The target was a STAS/SEC14 domain-containing protein from Sphingomonas, possibly a single domain of it, with this sequence: MEALIEPSYAVAIEPDHRLLHVAVRGFWSAAMLPGYIAELLRQIAVLDTGQGCDRVLVDMTDYPIQSREIAEAHCRFIVHGRTHVGAATAIVMRSVLSRLQAKRMANIAGHELFDDEPAARAWLMTQPVRR

The binder was a nanobody (VHH) with this starting sequence: EVQLLESGGGEVQPGGSLRLSCAASGFTFSDSILSWYRQAPGKQREWVSTIAMKDFTLYAESVKGRFTISRDNAKNTLYLQMSSLRAEDTAVYYCAKHEHTGGSGTFDGPENAYWGQGTLVTVKP

Here is the predicted structure of the unmutated complex.
């Protein structure tokens, strides 16, 4: 039995570690992308002009396999941002199928997949910080 | 006060082209995330394209390869170049400025954007 999860996102900054925390949920439509991108960029700007964040934690535990359109748009945004912010990124997900979709996005140095948030956070704290 | 005014709509034959403009004022244009939406008669408003900082662009699958979003920061104007137009492209086209509020969201609707009044594009059958 699959529960219908309301599509949403939540973006927050943990300033002590210059960490961007992103949670994404539900099956997205393309209409969600502009607002999501706007909030990501706004939250990154809070940390510092021109430097962005040191660490990214993405919680995808309630994020089912997305359409190809959504997955490709996320990948293009990640690639676009990499030229300006090279932050170590940990992704939390439980489904093998969801990890396959994330790997299309995840051909980025410093990227790692986890099945629980504590492990993801511990790993992030061991990664070098770009300055 | 945020103001957005679309223009450039009209009637066009299938396969034709149009360029829509959106004149903007009341905010820092170059730092904004801007979009085009459209609404066909009897249908819900549909996202078309977005432009973000450093020329990052996104397109809905239905218009990819046929429409190009751009902006001129010196003129505070957003553009949508439409080509290879089809009957299903007939709609009122709206420009939108996304509002950066809160830390979370669900659907990116009117609550999170400022909207223009719209310009009608009709592609003849």
């Amino acid at each position: 039995m699959e529960a219908l999860i309301e599509p949403s996102y939540a973006v927050a900054i943990e300033p002590d570690h210059r960490l961007l925390h992103v949670a994404v949920r539900g099956f997205w439509s393309a209409a969600m992308l502009p607002g999501y991108i706007a909030e990501l960029l706004r939250q990154i700007a809070v940390l510092d002009t021109g430097q962005g964040c040191d660490r990214v934690l993405v919680d995808m535990t309630d994020y089912p396999i997305q359409s190809r359109e959504i997955a490709e748009a996320h990948c293009r945004f990640i690639v676009h941002g990499r030229t300006h912010v090279g932050a170590a990124t940990a992704i939390v997900m439980r489904s093998v199928l969801s990890r396959l979709q994330a790997k299309r996005m995840a051909n980025i140095a410093g990227h790692e997949l986890f099945d629980d948030e504590p492990a993801a956070r511990a790993w992030l704290m061991t990664q070098p910080v770009r300055r | 006060e945020v103001q957005l005014l679309e223009s450039g709509g009209g009637e066009v034959q299938p396969g034709g082209s149009l360029r829509l403009s959106c004149a903007a004022s009341g905010f820092t244009f170059s730092d904004s995330i801007l979009s085009w939406y459209r609404q066909a008669p009897g249908k819900q408003r549909e996202w078309v394209s977005t432009i973000a900082m450093k020329d990052f662009t996104l397109y809905a699958e239905s218009v990819k390869g046929r429409f190009t979003i751009s902006r001129d920061n010196a003129k505070n104007t957003l553009y949508l170049q439409m080509s290879s137009l089809r009957a299903e492209d007939t709609a009122v086209y709206y420009c939108a400025k996304h509002e950066h509020t809160g830390g979370s969201g669900t659907f990116d609707g009117p609550e999170n954007a400022y909207w223009g009044q719209g310009t009608l594009v009709t592609v003849k059958p």

The site combined a helical face, including target Pro34, Ile37, Glu39, Arg42 and Phe77, with a strand running from target Ser8 to Val11. Residues are numbered sequentially along each chain, not by an antibody convention. All structures and binding changes described here were computational predictions rather than experimental observations. Each variant was made from the best design so far, the incumbent, and compared with it.

The first variant carried T106Y in the binder's CDR3 loop, where Thr106 rested against target Ser8. The mutation was computed to be unfavorable and was dropped. No reliable binding pose emerged, but a bulky ring may have suited this spot beside the strand less well than threonine.

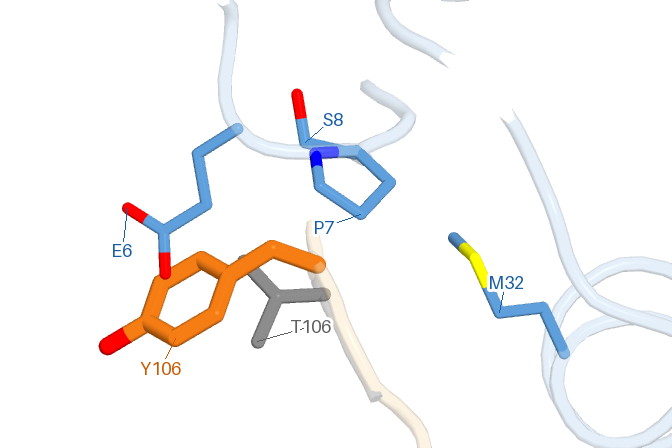
T106Y is shown with the old side chain in gray, the new one in orange, and target Glu6, Pro7, Ser8 and Met32 in blue. Only one of the repeated predictions is pictured each time, with dashes for its possible hydrogen bonds; only those that persist from model to model count as bonds in the text.

The next variant combined F56T and H100W. Binder Phe56, in CDR2, lay against target Arg76, Phe77 and His80, while His100, in CDR3, met target Arg42. The pair was predicted to be strongly deleterious. The complex could not be modelled with confidence; losing the ring at position 56 was a plausible cause, although neither mutation was isolated.

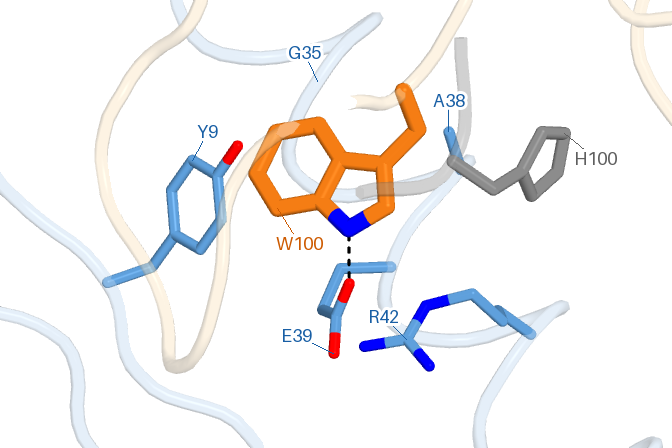
H100W is shown near target Ala38, Glu39 and Arg42.

F56H altered the same aromatic contact and came with G102W, at a CDR3 glycine that grazed target Glu39 and Arg42. The calculation heavily disfavored this variant and gave no dependable pose. A more polar ring at position 56, added bulk at 102, or both could have been responsible.

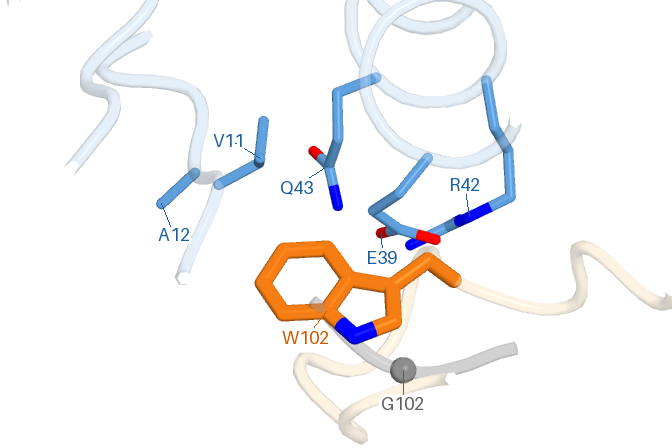
G102W, laid onto the incumbent's pose, is shown with target Val11, Glu39, Arg42 and Gln43.

F56Y alone added a hydroxyl to the ring facing target Arg76, Phe77 and His80. It was expected to reduce affinity greatly, and the starting design remained the incumbent. The new contacts were uncertain, but partly burying a hydroxyl without a hydrogen-bond partner could explain the penalty.

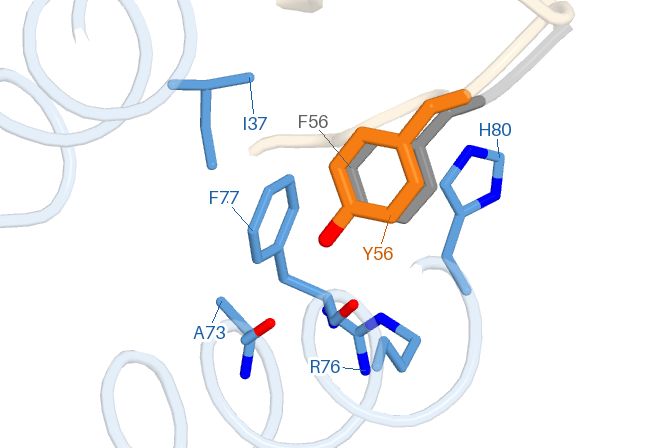
F56Y is shown among target Ile37, Ala73, Arg76, Phe77 and His80.

Y59T and F107W were then made together. Binder Tyr59, in CDR2, only brushed target Glu69, and Phe107, in CDR3, sat against target Ala31. The variant was predicted to be beneficial and became the incumbent. Thr59 stayed at the margin, whereas Trp107 reached target Met32 as well as Ala31. The broader nonpolar contact may have helped, but its contribution could not be separated from that of Y59T.

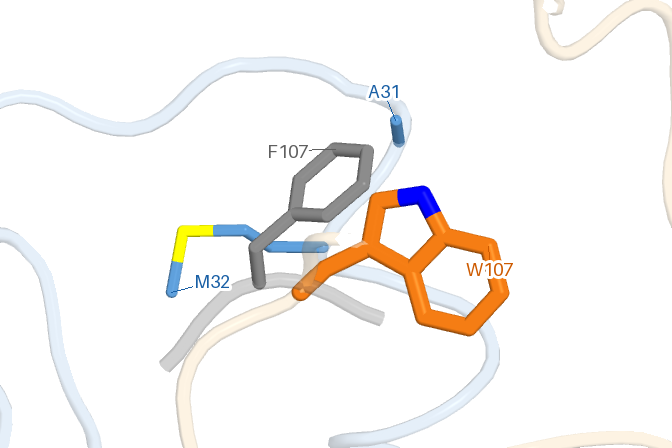
F107W is shown beside target Ala31 and Met32.

F56Y was tried again in this background, where Phe56 touched target Ile37 in addition to Arg76, Phe77 and His80. It was predicted to be severely damaging. Once more no trustworthy pose resulted, suggesting that the hydroxyl suited this patch poorly in either background.

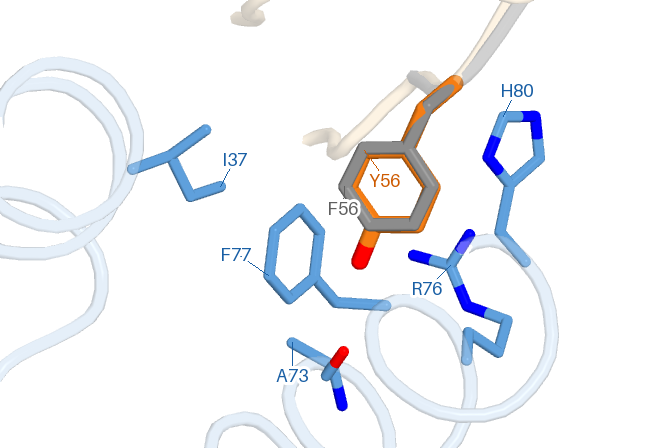
F56Y, overlaid on the incumbent's pose, is shown with target Ile37, Arg76, Phe77 and His80.

Another variant joined H100W, at the contact with target Arg42, to G105L. Binder Gly105 shared a backbone-to-backbone hydrogen bond with target Tyr9. The combination was computed to be highly unfavorable, and its binding geometry was unresolved. Tryptophan at position 100 had now appeared in two poor variants, which cast suspicion on its bulk without establishing a cause.

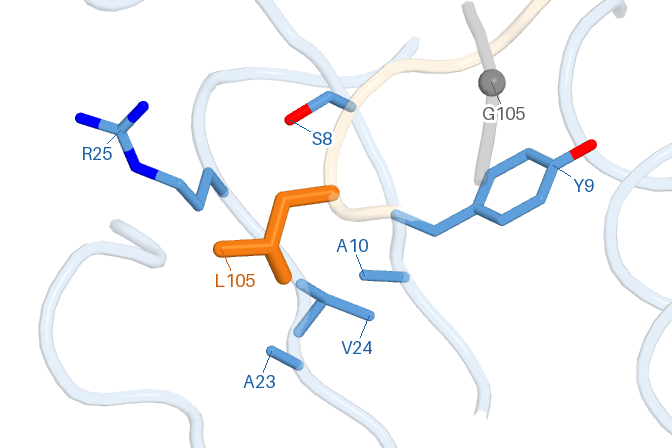
G105L, placed on the incumbent's pose, is shown near target Ser8, Tyr9, Ala10 and Arg25.

H100G and W107G removed two CDR3 side chains, the histidine against target Arg42 and the tryptophan against target Ala31 and Met32. This variant was favored by the calculation, and both mutations were carried forward with Y59T. Gly100 made only glancing contact with target Glu39 and Arg42, but the backbone of Gly107 formed a hydrogen bond with that of target Pro7. Glycine permits backbone conformations that other residues resist, so the loop may have settled better along the target. Neither mutation could be credited alone.

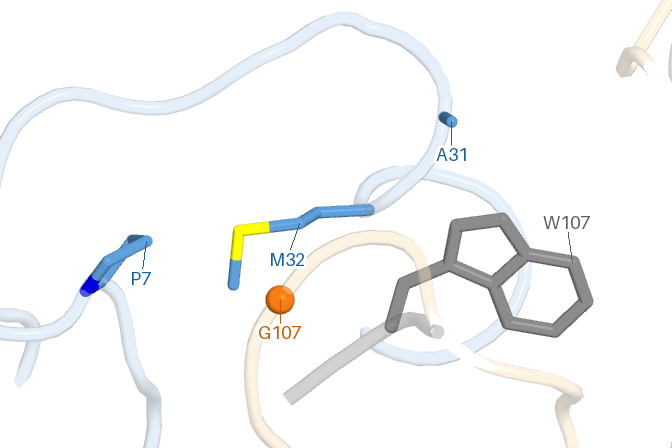
W107G is shown with target Pro7, Ala31 and Met32.

G102W was next made by itself, at a glycine whose backbone now hydrogen-bonded to target Glu39. It was expected to reduce affinity sharply. No credible pose was obtained, but tryptophan may have crowded the helix or distorted the loop. The same mutation could thus have contributed to the earlier result with F56H.

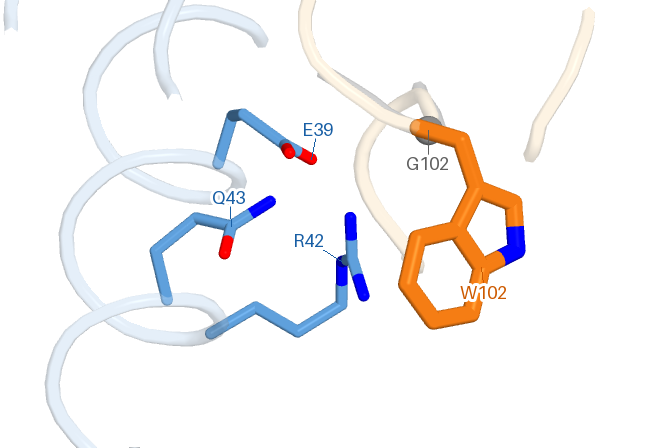
G102W is shown beside target Glu39, Arg42 and Gln43.

A52D was paired with G103N. Binder Ala52, in CDR2, lightly touched target Ile37 and Leu41, while the Gly103 backbone hydrogen-bonded to target Glu39 and to the backbone of target Val11. The pair was predicted to be very deleterious and could not be placed reliably. Either a charge beside nonpolar residues or a side chain on the closely bonded glycine might have disrupted the interface.

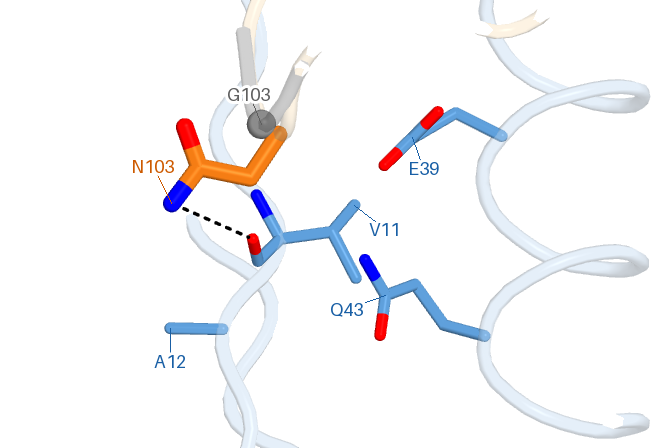
G103N is shown with target Val11, Ala12, Glu39 and Gln43.

F56D and G105T changed the ring against target Arg76, Phe77 and His80 and the glycine bonded to target Tyr9. The calculation strongly disfavored the variant, leaving its contacts undefined. Aspartate might in principle pair with arginine, but it offers little nonpolar surface in place of a phenyl ring. A contribution from G105T could not be excluded.

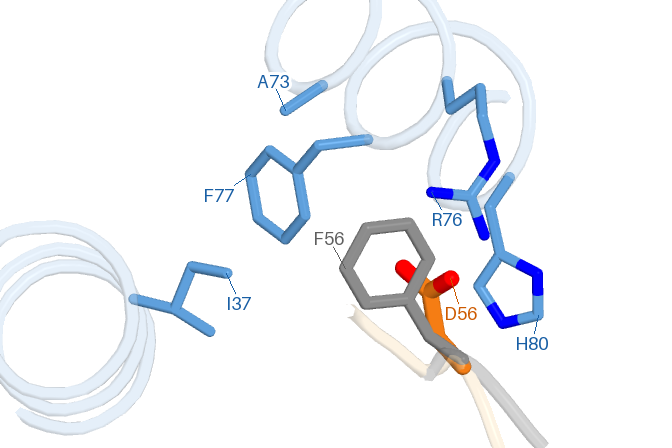
F56D, superposed on the incumbent's pose, is shown among target Ile37, Arg76, Phe77 and His80.

I33V shortened a CDR1 side chain that lay against target Ile37, Ala38 and Leu41. The mutation was predicted to be advantageous and joined the incumbent. Val33 kept the contacts with target Ile37 and Ala38 but gave up Leu41. The contacts alone did not explain the gain; perhaps the smaller branched residue fitted the helix with less strain.

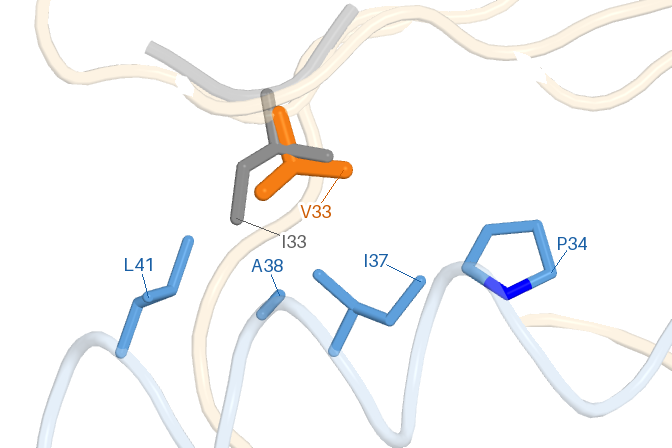
I33V is shown against target Pro34, Ile37, Ala38 and Leu41.

D31N, at a CDR1 residue with no persistent target contact, was combined with G105S, at the glycine bonded to target Tyr9. The result was predicted to be neutral, and the incumbent stood. Ser105 preserved the backbone bond and added packing against Tyr9. However, binder Thr106 lost its contact with target Ser8, and binder Asp108 came near the likewise negative target Glu6, so gains and losses may have cancelled.

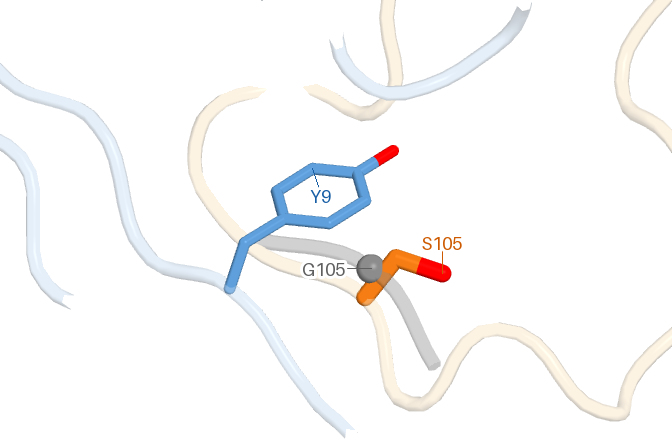
G105S is shown next to target Tyr9.

T101Y and G105I replaced two CDR3 residues whose backbones bonded to target Glu39 and Tyr9, respectively. The pair was predicted to be tolerated, with no clear gain, and was not kept. Tyr101 retained its bond, as a main-chain interaction can when the side chain changes. Ile105 lost its bond and only skimmed Tyr9, suggesting that this bond was dispensable in that variant.

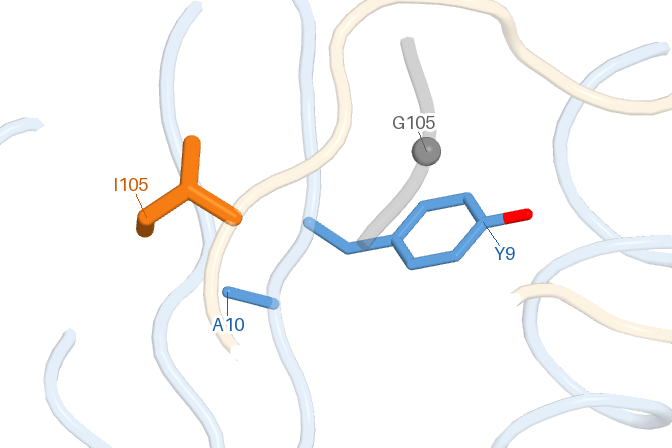
G105I is shown with target Tyr9 and Ala10, with the old binder laid onto the new pose.

F56W enlarged the ring against target Ile37, Arg76, Phe77 and His80, while G105L again replaced the glycine bonded to target Tyr9. Affinity was expected to stay about the same, so the incumbent was retained. Trp56 exchanged target His80 for Ala73, and Leu105 both bonded to and leaned on target Tyr9. Elsewhere, binder Thr57 lost its hydrogen bond to target Arg76, and binder Glu61 its contact with target Glu69, possibly offsetting the new packing. Leucine could therefore fit at position 105, which pointed to H100W or the different background as the earlier difficulty.

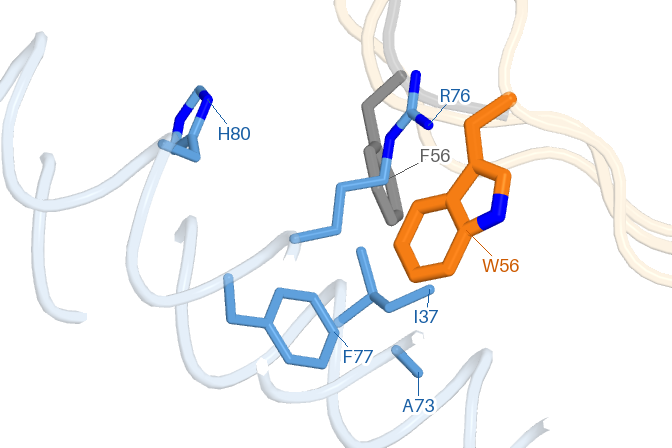
F56W is shown among target Ile37, Ala73, Arg76, Phe77 and His80.

G100K put a long, positive side chain where glycine had scarcely reached target Glu39 and Arg42. It was computed to be unfavorable. Lys100 lay against target Arg42, while binder Gly102 lost its bond to target Glu39 and binder Glu61 its contact with target Glu69. The added side chain may have shifted the loop at a cost greater than its packing repaid.

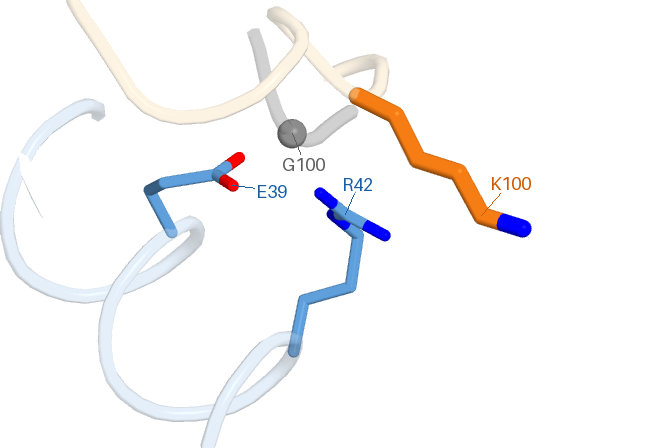
G100K is shown beside target Glu39 and Arg42.

The best design overall carried I33V, Y59T, H100G and F107G, the last by way of tryptophan. The calculation favored it greatly over the start, although confidence in its modelled interface was only moderate. Its sequence was: EVQLLESGGGEVQPGGSLRLSCAASGFTFSDSVLSWYRQAPGKQREWVSTIAMKDFTLTAESVKGRFTISRDNAKNTLYLQMSSLRAEDTAVYYCAKHEGTGGSGTGDGPENAYWGQGTLVTVKP

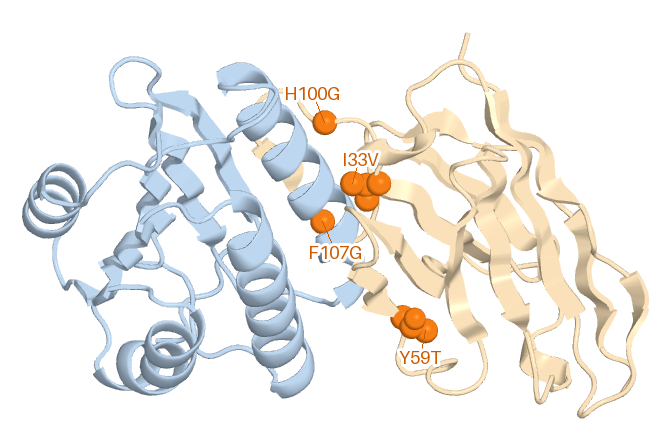
The whole final complex is shown with the target in pale blue, the binder in pale orange, and side chains that differ from the start as orange spheres.

Taken together, the predictions favored a binder that covered the target's helices with largely nonpolar side chains. Binder position 56 was best served by phenylalanine against target Ile37, Arg76, Phe77 and His80, with tryptophan tolerated in one pairing. Position 33 preferred valine to isoleucine against target Ile37 and Ala38. Binder Trp47, Thr50, Met53, Leu58 and His98 added further packing but were never varied.

In CDR3, the predictions favored small residues and backbone hydrogen bonds, from binder residues 101 to 103 to target Glu39, and from Gly103, Gly105 and Gly107 to target Val11, Tyr9 and Pro7, respectively. Glycine was the best-supported choice at binder positions 100, 102, 103 and 107, whereas 105 accepted larger residues in some pairings without benefit. The calculations argued against tyrosine at 56 or 106, tryptophan at 102 and lysine at 100. On the weaker evidence of paired mutations, they also discouraged small or polar residues at 56, aspartate at 52, tryptophan at 100 and asparagine at 103.